Engineer: The target is K structural protein: MDLNLKVESFTQDRRDWLGSAHGTDAPVSVTLDVSKFTKATHYPDGYIKSGLPLGKITTGGKYGPYDDTATDGRQTLVGFLFTAQDVDARKVASTSVVGSMLIHCFIREAKLPVAVDAAGKTDVAGRIIFV

The starting antibody Fv, numbered sequentially along each chain, is: VH: DVQLQESGPSLVKPSQTLSLTCSVTGDSISLYFWSWIRKFPGNRLEYMGYVFFGGDTGYNPSLKSRISITRDTSKNQYYLDLNSVTTEDTATYYCANLFKGYWGQGTLVTVSA VL: DIVLTQSPATLSVTPGNSVSLSCRASQSVNSALHWYQQKSHESPRLLIKYASTRASGIPSRFRGRGRGTRFRLSINSVETEDFGMYFCQQFRTESFTFGGGTKLEIK

Co-folded model of the target and the binder:
Amino acid sequence: MDLNLKVESFTQDRRDWLGSAHGTDAPVSVTLDVSKFTKATHYPDGYIKSGLPLGKITTGGKYGPYDDTATDGRQTLVGFLFTAQDVDARKVASTSVVGSMLIHCFIREAKLPVAVDAAGKTDVAGRIIFV
Amino acid sequence: DVQLQESGPSLVKPSQTLSLTCSVTGDSISLYFWSWIRKFPGNRLEYMGYVFFGGDTGYNPSLKSRISITRDTSKNQYYLDLNSVTTEDTATYYCANLFKGYWGQGTLVTVSA
Amino acid sequence: DIVLTQSPATLSVTPGNSVSLSCRASQSVNSALHWYQQKSHESPRLLIKYASTRASGIPSRFRGRGRGTRFRLSINSVETEDFGMYFCQQFRTESFTFGGGTKLEIK
């Protein structure tokens, strides 16, 4: 069991994707629907990295990964996960996790854990700037 | 339907403060970057600065000692104050949301003794 | 501070021909660059976002490309309504610098 390495990895999640301190003092509280995340893509090390692009699921109002091909509301980019989230990959398929999301910020695009397409950049135009 | 409208004096004397208002309808100013830009004679554009969520600002370094951009979310207005103007500050001043592509019509301000 | 140099300063073209306008940055701005059009007596109009994405309502004859320090705006088959000033703007730094502009005029 390598619990100490996972804890250090989680607490060492650096927000390199932030381009400035703008908006970081007012994140929005969100509930993540972990069933919409996949281990291989979103939490291979047992935690969801900060900077993950998020979309809102219209039914129930929870959040999941931005996915331009989705039809449940996640096709519209809303913001970026501010704090890394510890997830037990096999125990949490339907579990909700409370986190925080930035909706006003500068983003270093090259440092994001998951790329954002042109449609996503349009969704947040005027409140999020990609540098 | 978003509209931006600049208002303020068209003539300002040197050494005074130039003060302009941007009135915004059709969108809330609390959520976005809202900018001031000016166009000098000769068609040169200069970005002046912005106000953003929570009242945070960013200014062109060349203007930082003289510029203030503020807002009043209850009136859905934001403001430009430029101190200690000279004749070189004569320009057409625009308010804008650059990233959504909204611009006011512009207002010419002349600085003259 | 980042300087944007646009060339040529003036470009004369017969309607129907295609043109390419250049914008060069003194240091990398990645894709943080917009293109604007300003016709006489009008406010600037956003044409291209993030170097290559057309803004809403912009005709497909306008195309932006580039990354880093070199950017181009192409206009295929120039129409009479396309004449006016064209500006690039970087937003990689807080100065949000504009280029000096290119005047597109009828030959």

Analyst: All structures and outcomes here are computed predictions, and none has been measured.

Engineer: The first step puts leucine in place of VH Tyr50, which lies against target His22 and hydrogen-bonds to it. What happens?

Analyst: The predicted gain is large, and this becomes the running best. Leucine makes no lasting target contact, but its neighbours rearrange: VH Phe52 moves from target His104 to Phe106, which VH Phe33 releases. Removing a ring may relieve crowding among these particular neighbours.

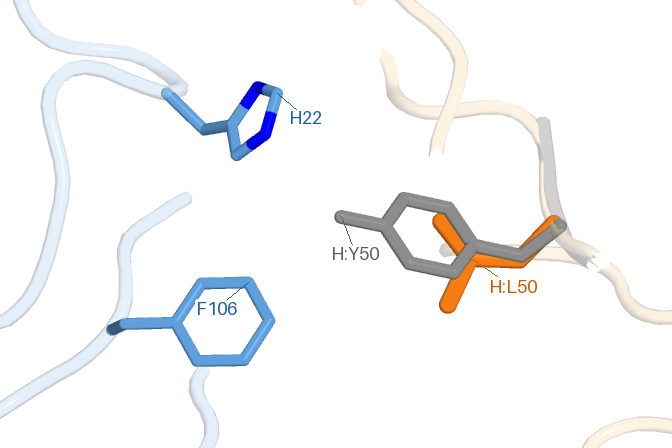
Leucine in place of VH Tyr50, with the old side chain gray, the new one orange, and target His22 and Phe106 blue. These views use one predicted model apiece and draw its polar contacts as dashes; some don't hold up in repeat predictions, and the text doesn't count them.

Engineer: What about serine in place of VH Gly55, a CDR-H2 residue with no stable target contact?

Analyst: Predicted affinity is lower, so glycine stays. Serine finds no partner either, and VH Phe52 slips back from target Phe106 to His104. The loop may need a backbone shape that glycine adopts more easily.

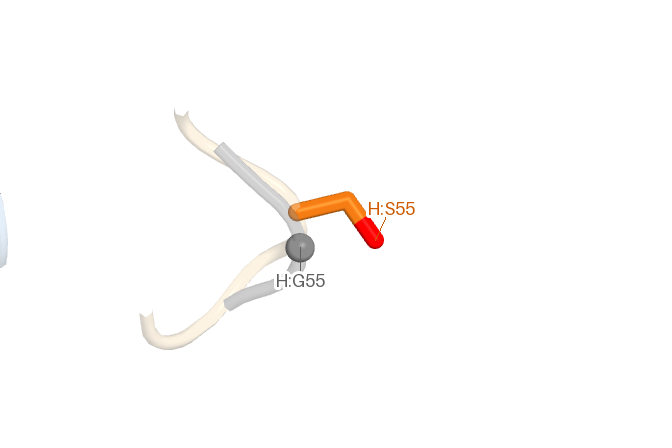
Serine in place of VH Gly55, with no target residue close enough to draw.

Engineer: Next come aspartate in place of VH Phe33 and histidine in place of VH Phe53. The former ring touches target Arg127 and Ile129, with a backbone hydrogen bond to Gly126, and the latter meets target His104.

Analyst: That is a large predicted loss, with no reliable binding arrangement. Burying a charge beside target Ile129 could be costly, though the two edits cannot be judged separately.

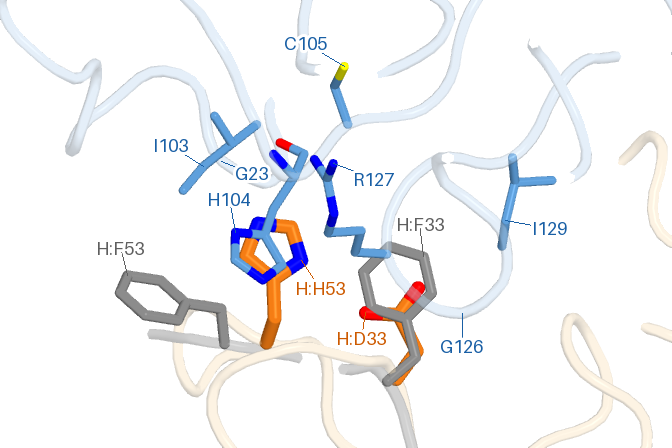
Aspartate in place of VH Phe33 and histidine in place of VH Phe53, overlaid on the earlier pose near target His104, Arg127 and Ile129.

Engineer: And asparagine in place of VL Glu94, which currently hydrogen-bonds to target His22 and rests on Phe106?

Analyst: It is predicted to be deleterious and is dropped. Asparagine holds neither contact, perhaps because it is shorter and uncharged.

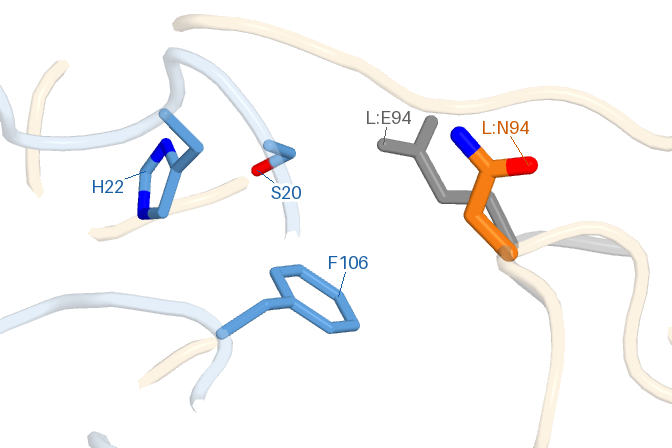
Asparagine in place of VL Glu94, beside target Ser20, His22 and Phe106.

Engineer: This step combines tryptophan in place of VH Phe99, glycine in place of VH Lys100 and leucine in place of VL Phe91. Both phenylalanines touch target Ile129, and the lysine lies along target Ala125 and Gly126.

Analyst: Predicted affinity is far lower, and the complex is too uncertain to read contacts from. Reshaping the hydrophobic cover over target Ile129 while loosening CDR-H3 may spoil the fit, but no single edit can be blamed.

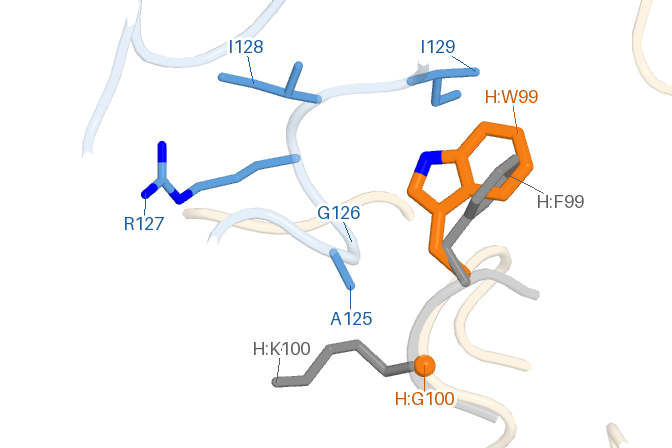
Tryptophan in place of VH Phe99 and glycine in place of VH Lys100, overlaid on the earlier pose along target Ala125 to Ile129.

Engineer: How does aspartate in place of VH Leu98 fare? That CDR-H3 leucine has no persistent contact with the target.

Analyst: It is predicted to be neutral, and leucine is kept. Aspartate also stays clear of the target. VH Asn97 gains a hydrogen bond to the target Gly126 backbone and VL Phe96 reaches target Ile129, yet these extra contacts bring no evident benefit.

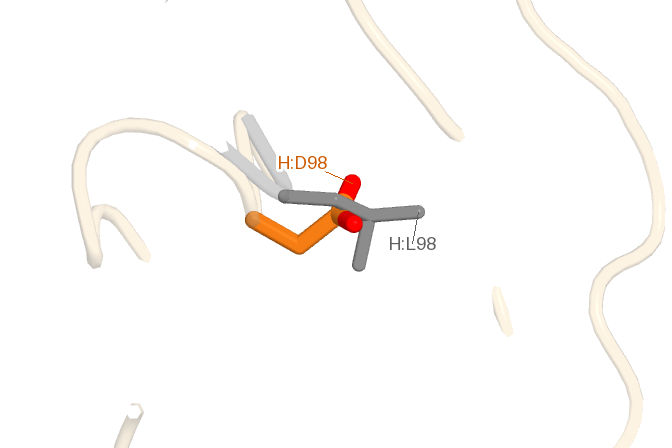
Aspartate in place of VH Leu98, with no target residue near enough to show.

Engineer: What of tyrosine in place of VH Lys100, the lysine against target Ala125 and Gly126?

Analyst: A large predicted loss rules it out. Tyrosine keeps target Ala125 but loses Gly126, a small change that hardly explains the drop. Lysine's flexibility or positive charge may matter here.

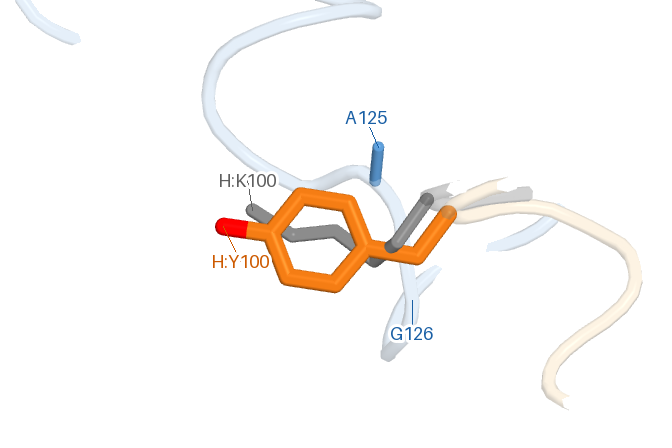
Tyrosine in place of VH Lys100, beside target Ala125 and Gly126.

Engineer: Now take leucine in place of VH Phe33, tyrosine in place of VH Leu50 and serine in place of VH Gly58. Only the phenylalanine has steady contacts, touching target Arg127 and Ile129 and bonding to the Gly126 backbone.

Analyst: Together they are predicted to be beneficial, and all three enter the running best. VH Leu33 gives up those contacts for target Phe106. The restored VH Tyr50 also meets Phe106 and hydrogen-bonds to target His22, which VH Ser58 only grazes. A smaller residue at VH 33 may make room for the tyrosine, although no edit is isolated.

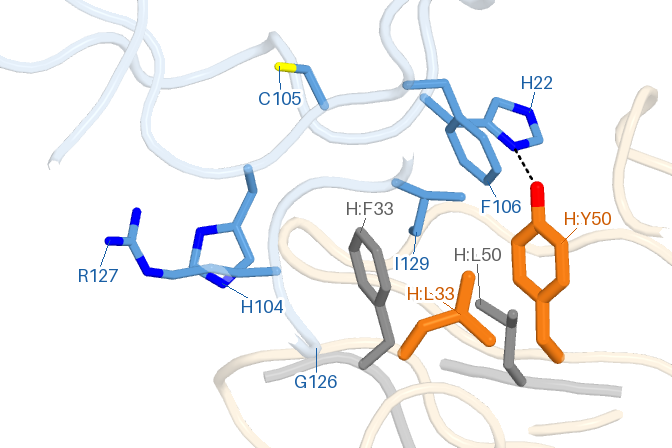
Leucine in place of VH Phe33 and tyrosine in place of VH Leu50, near target His22, Phe106, Gly126 and Ile129.

Engineer: Asparagine in place of VL Glu94 comes up again. The glutamate now hydrogen-bonds to target Ser20 and lies against it and His22.

Analyst: This time predicted affinity is about unchanged, and glutamate stays. Asparagine merely brushes target Ser20, His22 and Phe106, while VL Arg92 is no longer close to target Arg108. Relief of that repulsion might offset the lost bond, so an edit's cost seems to depend on its surroundings.

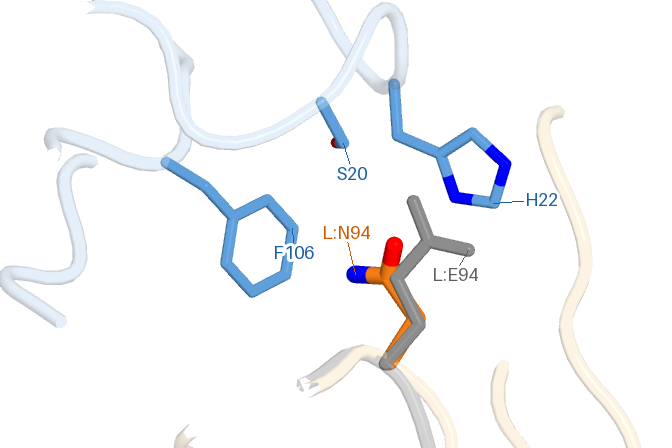
Asparagine in place of VL Glu94, with target Ser20, His22 and Phe106.

Engineer: Consider glycine in place of VH Phe99, lysine in place of VL Phe91 and isoleucine in place of VL Phe96. The first two rings sit on target Ile129, the third on target Phe106.

Analyst: The set is predicted to be strongly deleterious, and no dependable complex emerges. Removing three rings and adding a charge probably dismantles the hydrophobic surface facing those target strands.

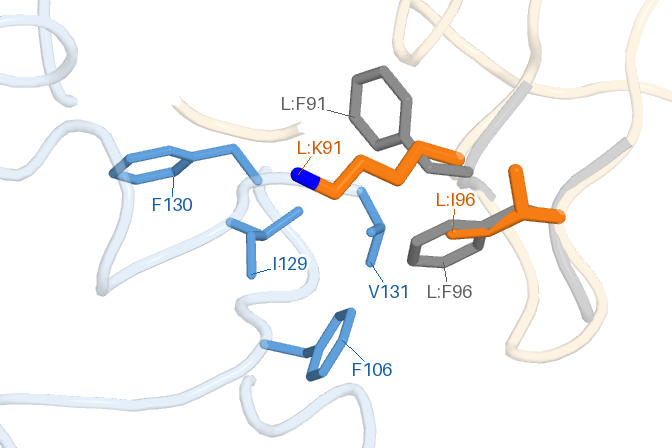
Lysine in place of VL Phe91 and isoleucine in place of VL Phe96, overlaid on the earlier pose near target Phe106 and Ile129 to Val131.

Engineer: What follows from tyrosine in place of VH Phe53 with alanine in place of VH Thr57? The phenylalanine contacts target Gly23, Ala26 and His104, while the threonine skims target His22.

Analyst: Predicted affinity is higher, and both edits carry forward. VH Tyr53 touches target Asp25 and His104, and VH Ala57 remains marginal. Nearby, VH Leu31 trades target His104 for Ile103 and Arg127, and VH Phe52 also gains Arg127. Tyrosine plausibly keeps the ring packing while offering a hydroxyl to a polar edge, but the alanine could contribute through loop shape.

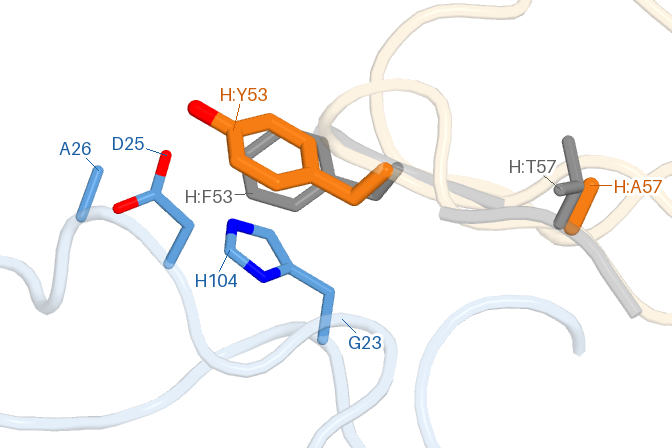
Tyrosine in place of VH Phe53 and alanine in place of VH Thr57, with target Gly23, Asp25, Ala26 and His104.

Engineer: Then there is asparagine in place of VH Tyr50 with methionine in place of VH Phe52. The tyrosine bonds to target His22 and touches Phe106. The phenylalanine nestles among target His22, Gly23, His104 to Phe106, Arg127 and Ile129.

Analyst: The predicted loss is large. Asparagine makes no lasting contact, methionine retains only target His22 and Phe106, and VH Leu31, Leu33 and Asp56 lose contacts too. The two rings likely fill this region and brace their neighbours.

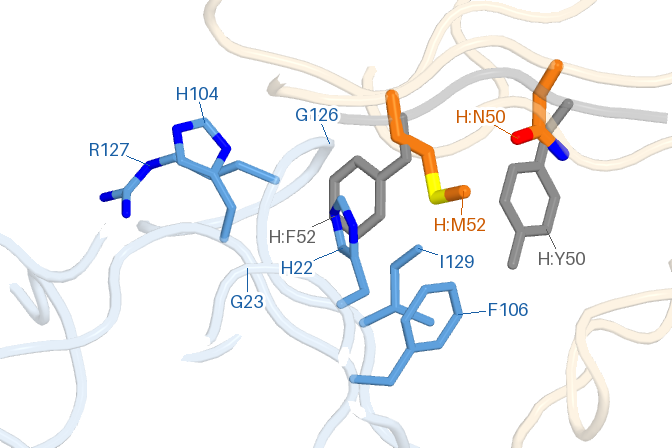
Asparagine in place of VH Tyr50 and methionine in place of VH Phe52, near target His22, His104, Phe106 and Arg127.

Engineer: How about arginine in place of VH Tyr50 and isoleucine in place of VL Phe96? Both old rings meet target Phe106, and the tyrosine has its bond to target His22.

Analyst: Predicted affinity falls sharply, and the antibody has no convincing placement. The pair may strip packing from target Phe106 while putting a poorly accommodated charge beside it.

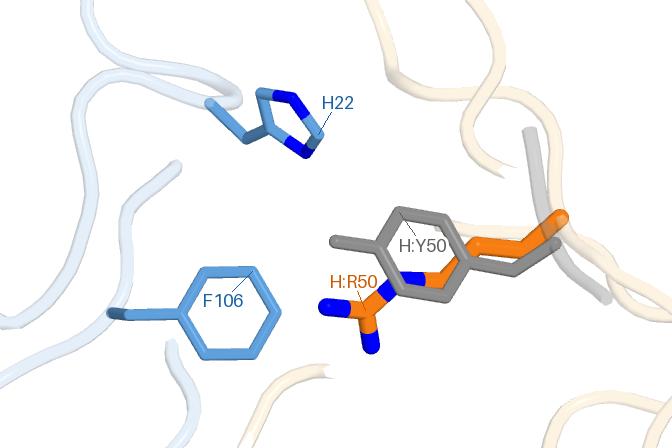
Arginine in place of VH Tyr50, overlaid on the earlier pose beside target His22 and Phe106.

Engineer: Another step has serine in place of VH Leu31, which touches target Ile103 and Arg127, and leucine in place of VH Tyr53, which touches target Asp25 and His104.

Analyst: This is predicted to be highly deleterious, leaving no trustworthy contacts to describe. Serine offers little hydrophobic surface and leucine lacks a flat ring, so together they may uncover target Ile103 and His104.

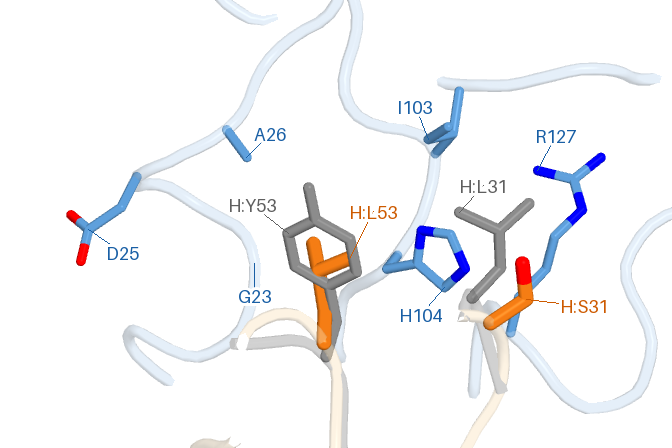
Serine in place of VH Leu31 and leucine in place of VH Tyr53, with target Asp25, Ile103, His104 and Arg127.

Engineer: And asparagine in place of VH Phe99 with valine in place of VL Arg92? The ring lies on target Gly126 and Ile129, the arginine on target Val131.

Analyst: They bring a large predicted loss and an unresolved binding mode. A small polar residue probably suits target Ile129 poorly, though shortening VL 92 may also matter.

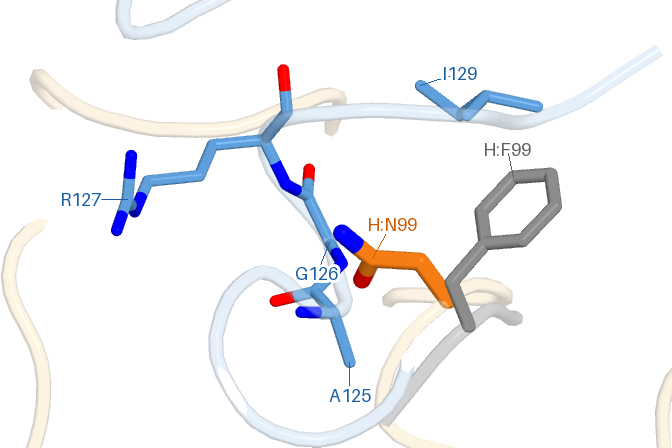
Asparagine in place of VH Phe99, overlaid on the earlier pose near target Ala125, Gly126, Arg127 and Ile129.

Engineer: What happens with phenylalanine in place of VH Tyr53, now against target Asp25 and His104, and serine in place of VH Lys100, now against target Ala125?

Analyst: Predicted affinity is much lower. Phenylalanine keeps target His104 and swaps Asp25 for Ala26, serine scarcely reaches target Ala125 and Gly126, and VL Glu94 loses its bond to target Ser20. Given the earlier loss with tyrosine at VH 100, removing the lysine is a likely contributor, but the reversion may share the cost.

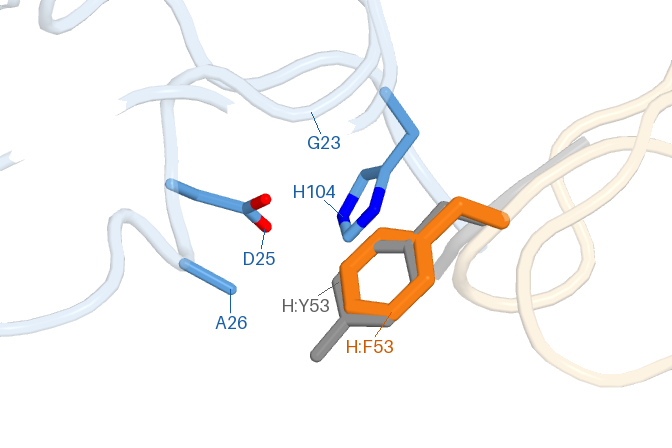
Phenylalanine in place of VH Tyr53, beside target Gly23, Asp25, Ala26 and His104.

Engineer: Take arginine in place of VH Leu33, with leucine in place of both VH Lys100 and VL Phe91. VH Leu33 now touches target Phe106 and Ile129 and shares a backbone hydrogen bond with Gly126. The lysine meets target Ala125, and the phenylalanine target Ile129.

Analyst: The result is a large predicted loss, without a credible bound structure. A long, charged arginine may fit badly between hydrophobic target residues, although the other edits disturb contact positions too.

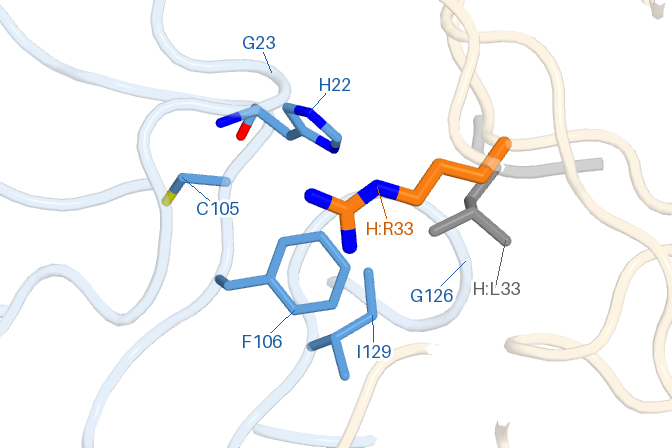
Arginine in place of VH Leu33, overlaid on the earlier pose near target His22, Phe106, Gly126 and Ile129.

Engineer: Which design is best overall?

Analyst: It has leucine in place of Phe33, tyrosine in place of Phe53, alanine in place of Thr57 and serine in place of Gly58, all in VH. VH Tyr50 is restored and VL is unchanged. Its interface is confidently modelled, and its predicted affinity is far higher than at the start. Its sequence is: VH: DVQLQESGPSLVKPSQTLSLTCSVTGDSISLYLWSWIRKFPGNRLEYMGYVFYGGDASYNPSLKSRISITRDTSKNQYYLDLNSVTTEDTATYYCANLFKGYWGQGTLVTVSA VL: DIVLTQSPATLSVTPGNSVSLSCRASQSVNSALHWYQQKSHESPRLLIKYASTRASGIPSRFRGRGRGTRFRLSINSVETEDFGMYFCQQFRTESFTFGGGTKLEIK

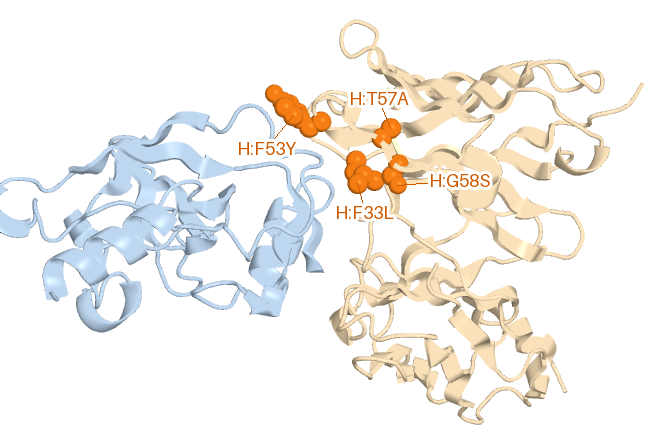
The whole final complex, with the target pale blue, the binder pale orange and side chains that differ from the start as orange spheres.

Engineer: So what does this target want from a binder?

Analyst: The predictions favor a hydrophobic, largely aromatic cover over target Phe106 and Ile129, supplied by VH Leu33, Phe52 and Phe99 and VL Phe91 and Phe96. Sizes at VH 33 and 50 appear coupled: with phenylalanine at 33, leucine is preferred at 50, while the best design pairs leucine at 33 with a tyrosine that bonds to target His22.

Around that core, they favor hydrophobic VH Leu31 by target Ile103, a tyrosine at VH 53 by target Asp25 and His104, lysine at VH 100 by target Ala125, and glycine at VH 55. VL Glu94 adds a hydrogen bond whose worth depends on context. VH Asp56, VL Lys49 and VL Tyr50 also make modelled hydrogen bonds, but no step tests them.

The predictions disfavor replacing VH Lys100, removing several core rings at once, and putting charges against the hydrophobic patch. The last two warnings rest on combined edits, so they say more about the patch than about any one position.